# Side-chain swaps in a minibinder against VraR

The target is the response regulator protein VraR.

Target sequence: MPKIALVDDHFIVRQGLEFLLSTQNEIEVTGSFGNGQSLLDALNEKQIEPDLVLVDLVMPEMNGITLIQHIKEGFPHIKILVLTSYVDEEHVMSAMRVGADGYEMKDVEPEALMTSITRVLNGEKVIHEDAQHVMDVVITKPHILNKLSKRETEVLKEMAKGKTNKEIAETLFVSEKTIKTHVSHIFSKLQVNDRTQAAIYAMENNLI

Starting binder sequence: RLEEIDAFIRLFRKGKREAKRDVKRFAKELDKAMEDKDEAETERADFMLHYSQDLYGWLDMFINFAEKVKAAQ

Backbone model:
């Protein structure tokens, strides 16, 4: 029976994941940790022996990238499935470079999450479509997109979908004024003259 | 069993409402920080906004799942 450990700094998220996983007859949650260091301590002291660790990348004290690196260095047989809301180049490439075995987005349906866990346990690399797209873009393109901030990348993706600044602001929960600032920076960084050129650039470079 | 599922749904819904309020709060703080050109506060508010959006998304997924489990009972 596969053993799974959870790492997320939100107690309520750990409760929800434990609930979700408890509906599965063929897995066991062997540990639930609020930070990376407590997980590492439990591994080093042999308190738990997980087959897979579910990792959130963004945590206050030890981020998930650092945690993955430590786990893979000390316990290379443990599978790592990232479950996160971040799909920008920095997060995706860093996680894969340090040895993540899977990268899933939090909008994944619970049934798909269970399938991903099973596939990773069986030795597959399971990478969400959006994360794979980021990896493909990084490999095949000029690095000009690497100069966009996380927020600017999100704005550019929404622009490429044909959304107005108002619609983007609503989607990203910020003011239209803030979106206009990001759009101006995107134009400058991409060396384009208008919104249509930015959208074409994003589409031609498979950002949607 | 149903009572436990309902308790989880209530917990997640309360958390989701709180996360939504935090998203609105930190979005306003980000807008103000950018208007004031306060780089440190911009970075902090941006982090807290994403952190709150992340929590909102988790809780939405858990509610949807718990409701499916409940319906299958």
């Amino acid at each position: 029976m596969p053993k799974i450990a959870l790492v997320d700094d939100h107690f309520i998220v750990r409760q929800g994941l434990e609930f979700l996983l408890s509906t599965q007859n063929e897995i066991e949650v062997t540990g639930s940790f609020g930070n990376g260091q407590s997980l590492l301590d439990a591994l080093n002291e042999k308190q738990i022996e997980p087959d897979l660790v579910l990792v959130d990348l963004v945590m206050p004290e030890m981020n998930g990238i650092t945690l993955i690196q430590h786990i893979k260095e000390g316990f290379p047989h443990i599978k790592i499935l990232v479950l996160t809301s971040y799909v920008d180049e920095e997060h995706v490439m860093s996680a894969m470079r340090v040895g993540a075995d899977g990268y899933e987005m939090k909008d994944v349906e619970p049934e798909a999450l269970m399938t991903s866990i099973t596939r990773v346990l069986n030795g597959e690399k399971v990478i969400h479509e959006d994360a794979q797209h980021v990896m493909d873009v990084v490999i095949t393109k000029p690095h000009i997109l690497n100069k966009l901030s996380k927020r600017e990348t999100e704005v550019l993706k929404e622009m490429a979908k044909g959304k107005t600044n108002k619609e983007i602001a609503e989607t990203l929960f910020v003011s239209e004024k803030t979106i206009k600032t990001h759009v101006s920076h995107i134009f400058s960084k991409l060396q384009v003259n208008d919104r249509t050129q930015a959208a074409i650039y994003a589409m031609e470079n498979n950002l949607i | 069993r149903l009572e436990e599922i309902d308790a989880f749904i209530r917990l997640f819904r309360k958390g989701k409402r709180e996360a939504k309020r935090d998203v609105k709060r930190f979005a306003k703080e980000l807008d103000k920080a950018m208007e004031d050109k306060d780089e440190a506060e911009t970075e902090r508010a941006d982090f807290m906004l994403h952190y709150s959006q992340d929590l909102y998304g988790w809780l939405d997924m858990f509610i949807n799942f718990a409701e499916k489990v409940k319906a299958a009972q």

All structures and outcomes here are computed predictions, and none has been tested by experiment.

## F12L and K68D

Problem: The starting binder is the first parent sequence. What happens with F12L in its first helix and K68D in its second?

Solution: The pair is predicted to be harmless, but brings no gain and is not kept. The smaller L12 still touches target I12 but loses G16, and reversing the charge at binder position 68 breaks a salt bridge to target E109. New contacts, from binder F8 to target Q15 and binder M61 to target L20, may compensate.

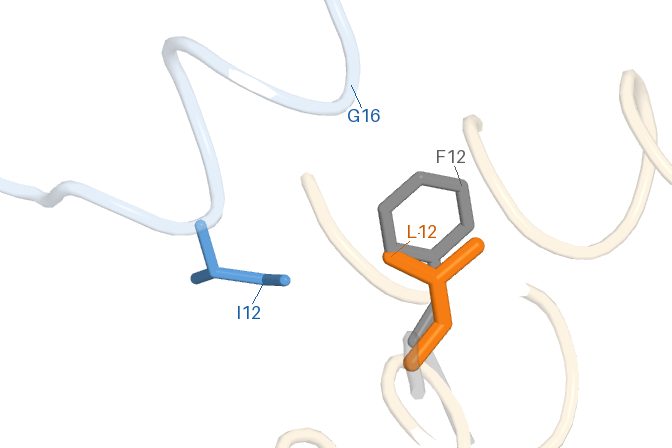
F12L beside target I12 and G16, with the old side chain gray, the new one orange and target residues blue. These views use one predicted model apiece and draw its polar contacts as dashes; the text counts only contacts that most of the models share.

## F65V

Problem: How does the binder fare with F65V in helix 2?

Solution: This swap is predicted to destabilize the complex, so F65 stays. Its ring lies against a largely nonpolar patch formed by target F19, L20, T23 and P110. Valine no longer reaches T23 and probably covers the rest less fully.

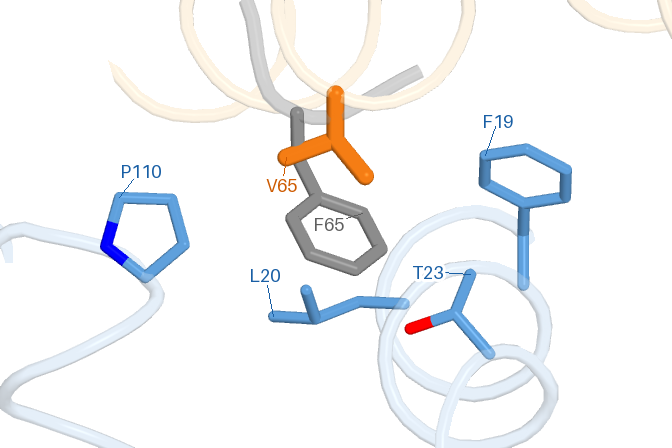
F65V with target F19, L20, T23 and P110.

## L59I

Problem: Does L59I, which moves a side-chain branch in helix 2, matter?

Solution: Predicted stability is about the same, and the parent sequence stands. Either isomer rests against target I12. Small shifts elsewhere, such as binder F8 gaining target G16 and binder L11 losing target I12, bring no net benefit.

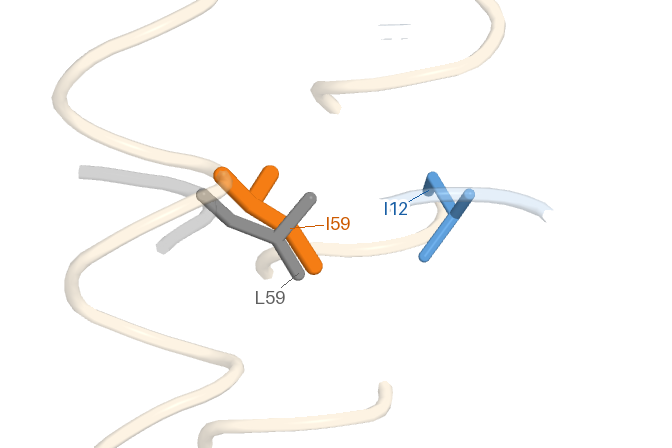
L59I next to target I12.

## F65Q

Problem: F65Q replaces a ring with a polar amide. What follows?

Solution: The swap is predicted to be harmful and is dropped. Q65 retains target L20 and P110 but loses F19 and T23, although binder V69 now meets the latter. Taken with valine, this suggests that the patch prefers a broad hydrophobic side chain.

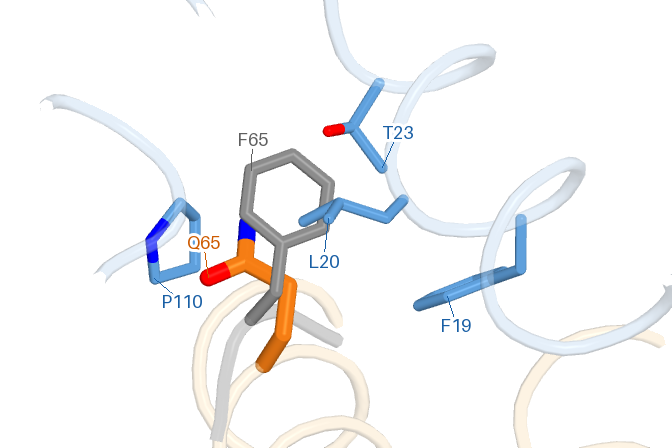
F65Q with target F19, L20, T23 and P110.

## E35S and F65L

Problem: What comes of combining E35S in helix 1 with F65L?

Solution: Together they are predicted to destabilize the complex, and neither is kept. S35 cannot form the salt bridge that E35 makes with target K177, while L65 holds target F19 and L20 but loses T23 and P110. Binder D54 also loses its salt bridge to target K106. The result fits a preference for F65, but the blame cannot be assigned to either swap.

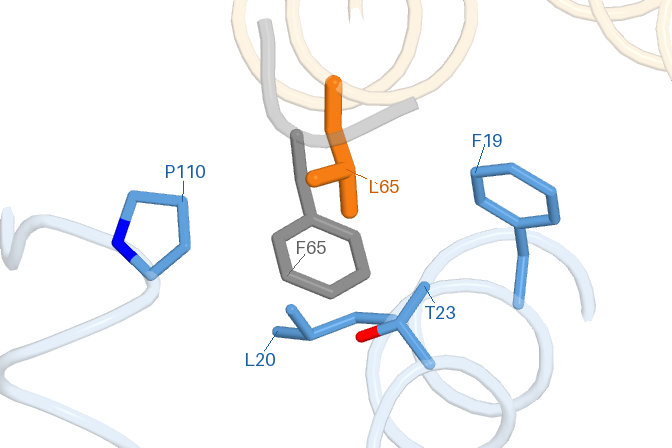
F65L with target F19, L20, T23 and P110.

## F8K and Y51E

Problem: F8K in helix 1 and Y51E in helix 2 trade aromatic rings for charges. How does this mutant compare?

Solution: The pair is predicted to stabilize the complex greatly, and the mutant becomes the parent sequence. Binder position 8 exchanges nonpolar contact with target F19 for a hydrogen bond to Q15. Whereas Y51 lies against target D9 and H10 and hydrogen-bonds to them, E51 bonds to target Y86. Binder L11 and F12 also gain contact with target Q15, though binder D54 loses its salt bridge to target K106. Flexible charged side chains may suit these polar partners better, but neither swap is tested alone.

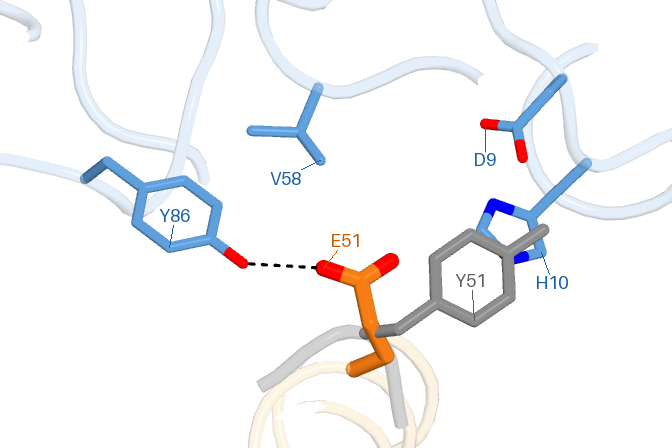
Y51E among target D9, H10, V58 and Y86.

## D54T

Problem: What does D54T in helix 2 do to this new parent sequence?

Solution: It is predicted to be helpful and is carried forward. D54 hydrogen-bonds to target S85, whereas T54 nestles against S85 and K106, and binder H50 gains a hydrogen bond to the backbone of target S85. With its salt bridge already gone, aspartate may be costly to shield from water, a cost that neutral threonine would reduce.

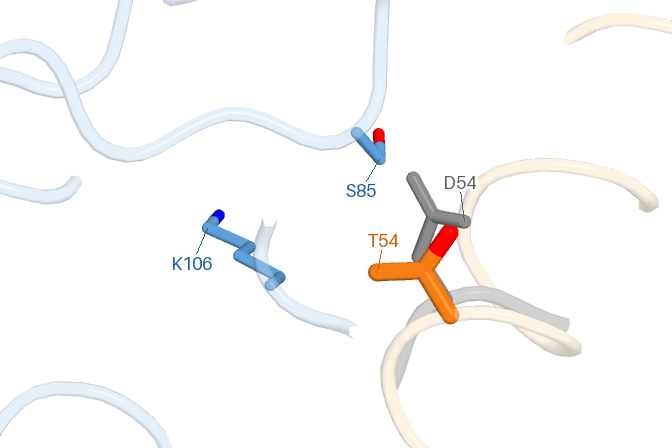
D54T beside target S85 and K106.

## W58M and F62N

Problem: W58M and F62N remove neighboring rings from helix 2. What is the effect?

Solution: The swaps are predicted to be harmless, though they are not adopted. M58 keeps target V13 and K106 but gives up G16, L17 and L83. Binder F62 meets target G16, L20 and P110, while N62 only grazes G16. The contacts do not explain why these losses cost so little.

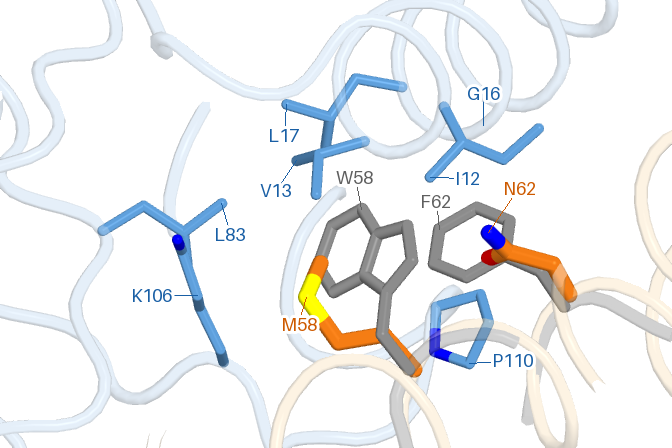
W58M and F62N with target I12, V13, G16, L17, L83, K106 and P110.

## L55R

Problem: How does the complex respond to L55R in helix 2?

Solution: The predicted effect is harmful, so L55 remains. Leucine leans on target H10; arginine keeps that contact, adds a hydrogen bond to it and reaches target V13. The penalty for placing a charge beside a nonpolar surface may outweigh the added contacts.

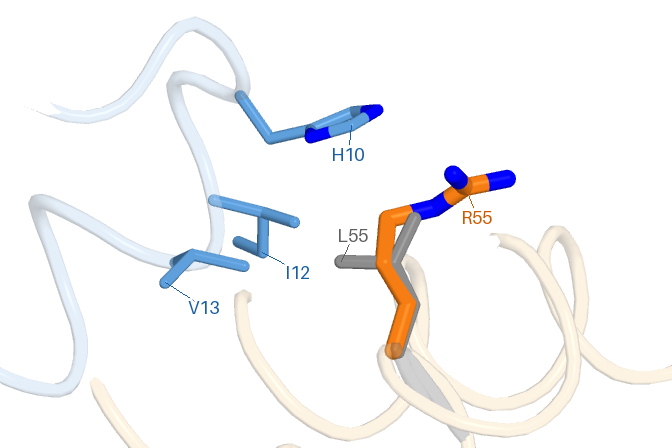
L55R near target H10, I12 and V13, with the old binder overlaid on the new pose.

## E51D

Problem: What if E51D shortens the binder's acidic side chain?

Solution: The swap is predicted to be neutral, and E51 stays. The hydrogen bond moves from target Y86 to target H10, suggesting that an acid of either length can find a partner here.

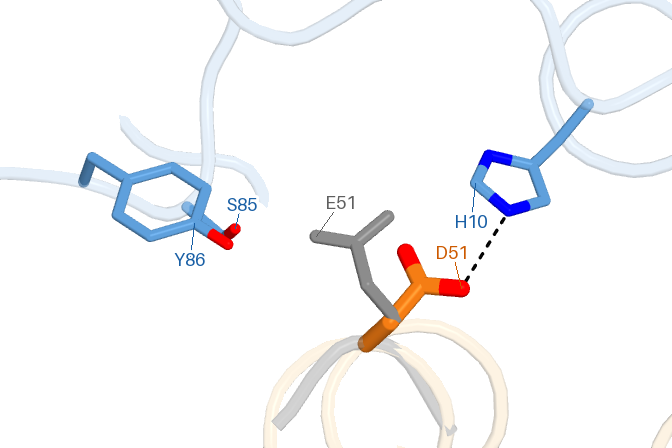
E51D among target H10, S85 and Y86.

## L59S

Problem: L59S puts a small polar residue into helix 2. How does it fare?

Solution: It is predicted to stabilize the complex and joins the parent sequence. L59 sits against target I12, which serine hardly reaches. Binder W58 now contacts that isoleucine and hydrogen-bonds to its backbone. Serine may leave room for the tryptophan to settle, which the equally bulky leucine and isoleucine at position 59 would not.

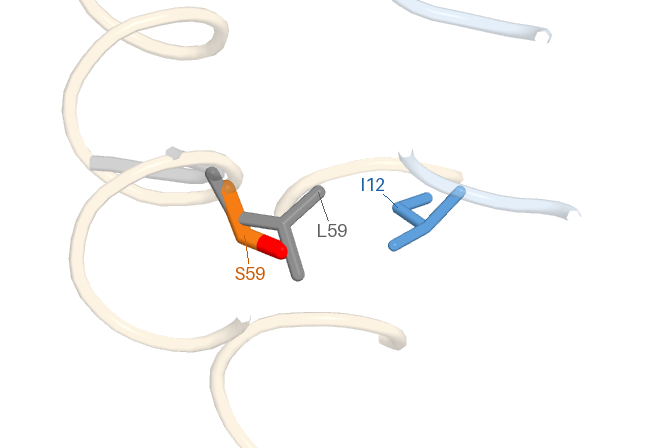
L59S next to target I12.

## W58M and K68R

Problem: With S59 in place, what do W58M and K68R do in helix 2?

Solution: Little change in stability is predicted, and neither is retained. R68 preserves the salt bridge that K68 now makes with target E111. M58 again touches only target V13 and K106, losing the backbone bond to I12. Binder F62 shifts from target L20 and P110 to V13 and L17, but the contacts alone do not explain why methionine is tolerated in both mutants.

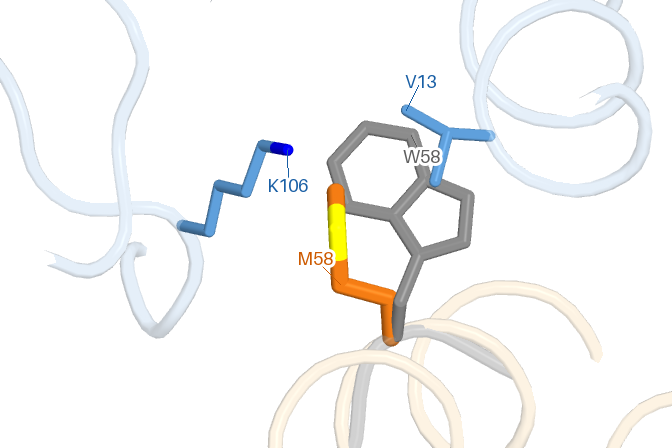
W58M with target V13 and K106, the old binder superimposed on the new pose.

## E51R

Problem: What results from the charge reversal E51R?

Solution: This swap is predicted to destabilize the complex severely and is discarded. In the parent sequence, E51 now hydrogen-bonds to target H10 and Y86. R51 keeps H10 and forms a salt bridge with target D9, but loses Y86, while binder F12 and W58 both lose target I12. The long cation may disturb how the binder sits, at a cost that the salt bridge cannot repay.

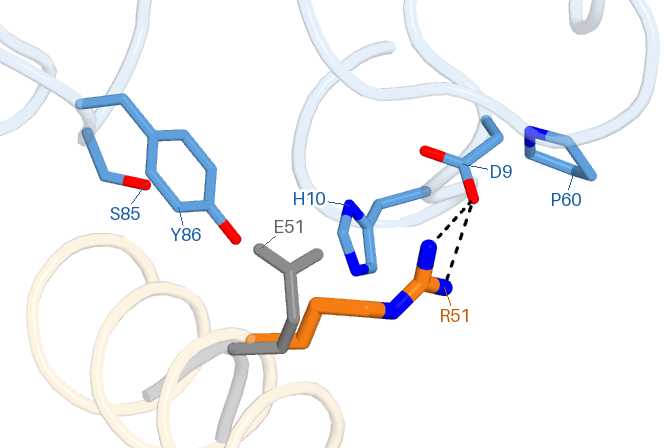
E51R among target D9, H10, P60, S85 and Y86.

## E51H and L55H

Problem: What happens when E51H and L55H place histidines a helical turn apart?

Solution: The combination is predicted to be very harmful, leaving the parent sequence unchanged. H51 bonds to target D9 instead of H10 and Y86, while H55 maintains contact with target H10. Binder F12 and W58 again lose target I12. The resemblance to E51R suggests that losing the acid matters, although L55H may contribute.

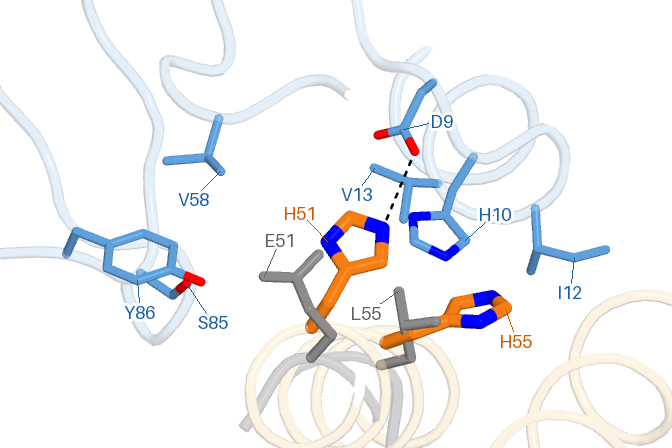
E51H and L55H with target D9, H10, I12, V13, V58, S85 and Y86.

## F62S

Problem: How does F62S in helix 2 affect the complex?

Solution: It is predicted to be harmless, without an advantage that would carry it forward. Serine loses target L20 and P110 and only brushes G16. New hydrogen bonds, from binder T54 to target S85 and binder W58 to the backbone of target V13, may compensate. As in the mutant containing F62N, this ring appears dispensable.

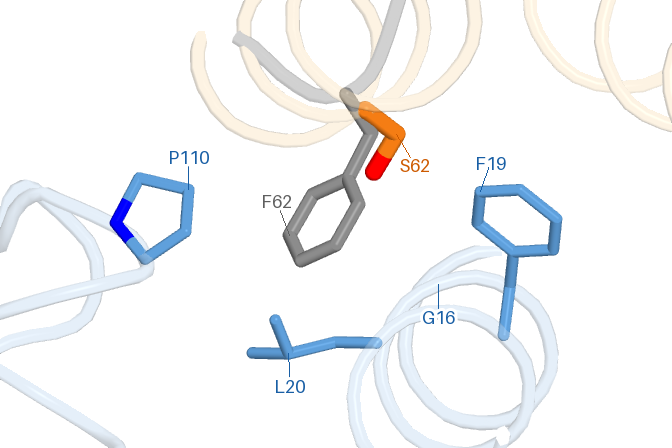
F62S near target G16, F19, L20 and P110.

## F8K, Y51E, D54T and L59S together

The best design overall carries these four swaps and is predicted to form a far more stable complex than the starting binder.

Final sequence: RLEEIDAKIRLFRKGKREAKRDVKRFAKELDKAMEDKDEAETERADFMLHESQTLYGWSDMFINFAEKVKAAQ

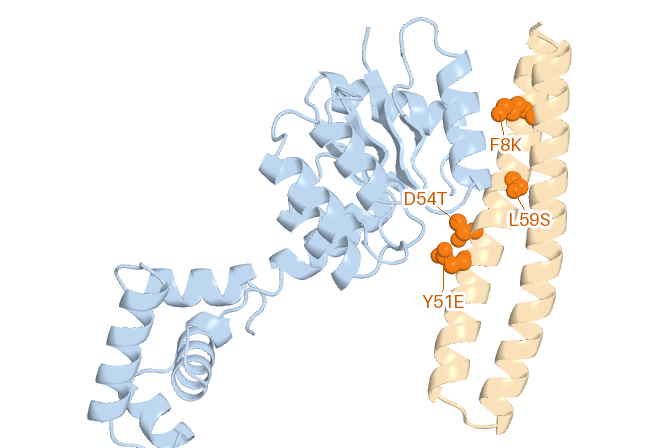
The final complex, with the target pale blue, the binder pale orange and the side chains changed by F8K, Y51E, D54T and L59S as orange spheres.

The predictions favor a hydrophobic binder face with well-placed polar partners. Binder L11 and F12 cover target I12 and Q15, while binder F65 spans target F19, L20, T23 and P110, where its large ring fares best of the side chains tried. Binder W58 and F62 also make extensive contact, yet methionine at 58 and small polar residues at 62 are tolerated in the mutants tested.

Among the binder's polar positions, the predictions favor an acid at 51 facing target H10 and Y86, neutral threonine at 54 against target S85 and K106, and a small serine at 59 near target I12. Binder K8, bonded to target Q15, is favored as part of a pair with E51. They argue against shrinking F65, placing arginine at 55 and, most strongly, replacing the acid at 51 with arginine or putting histidines at both 51 and 55.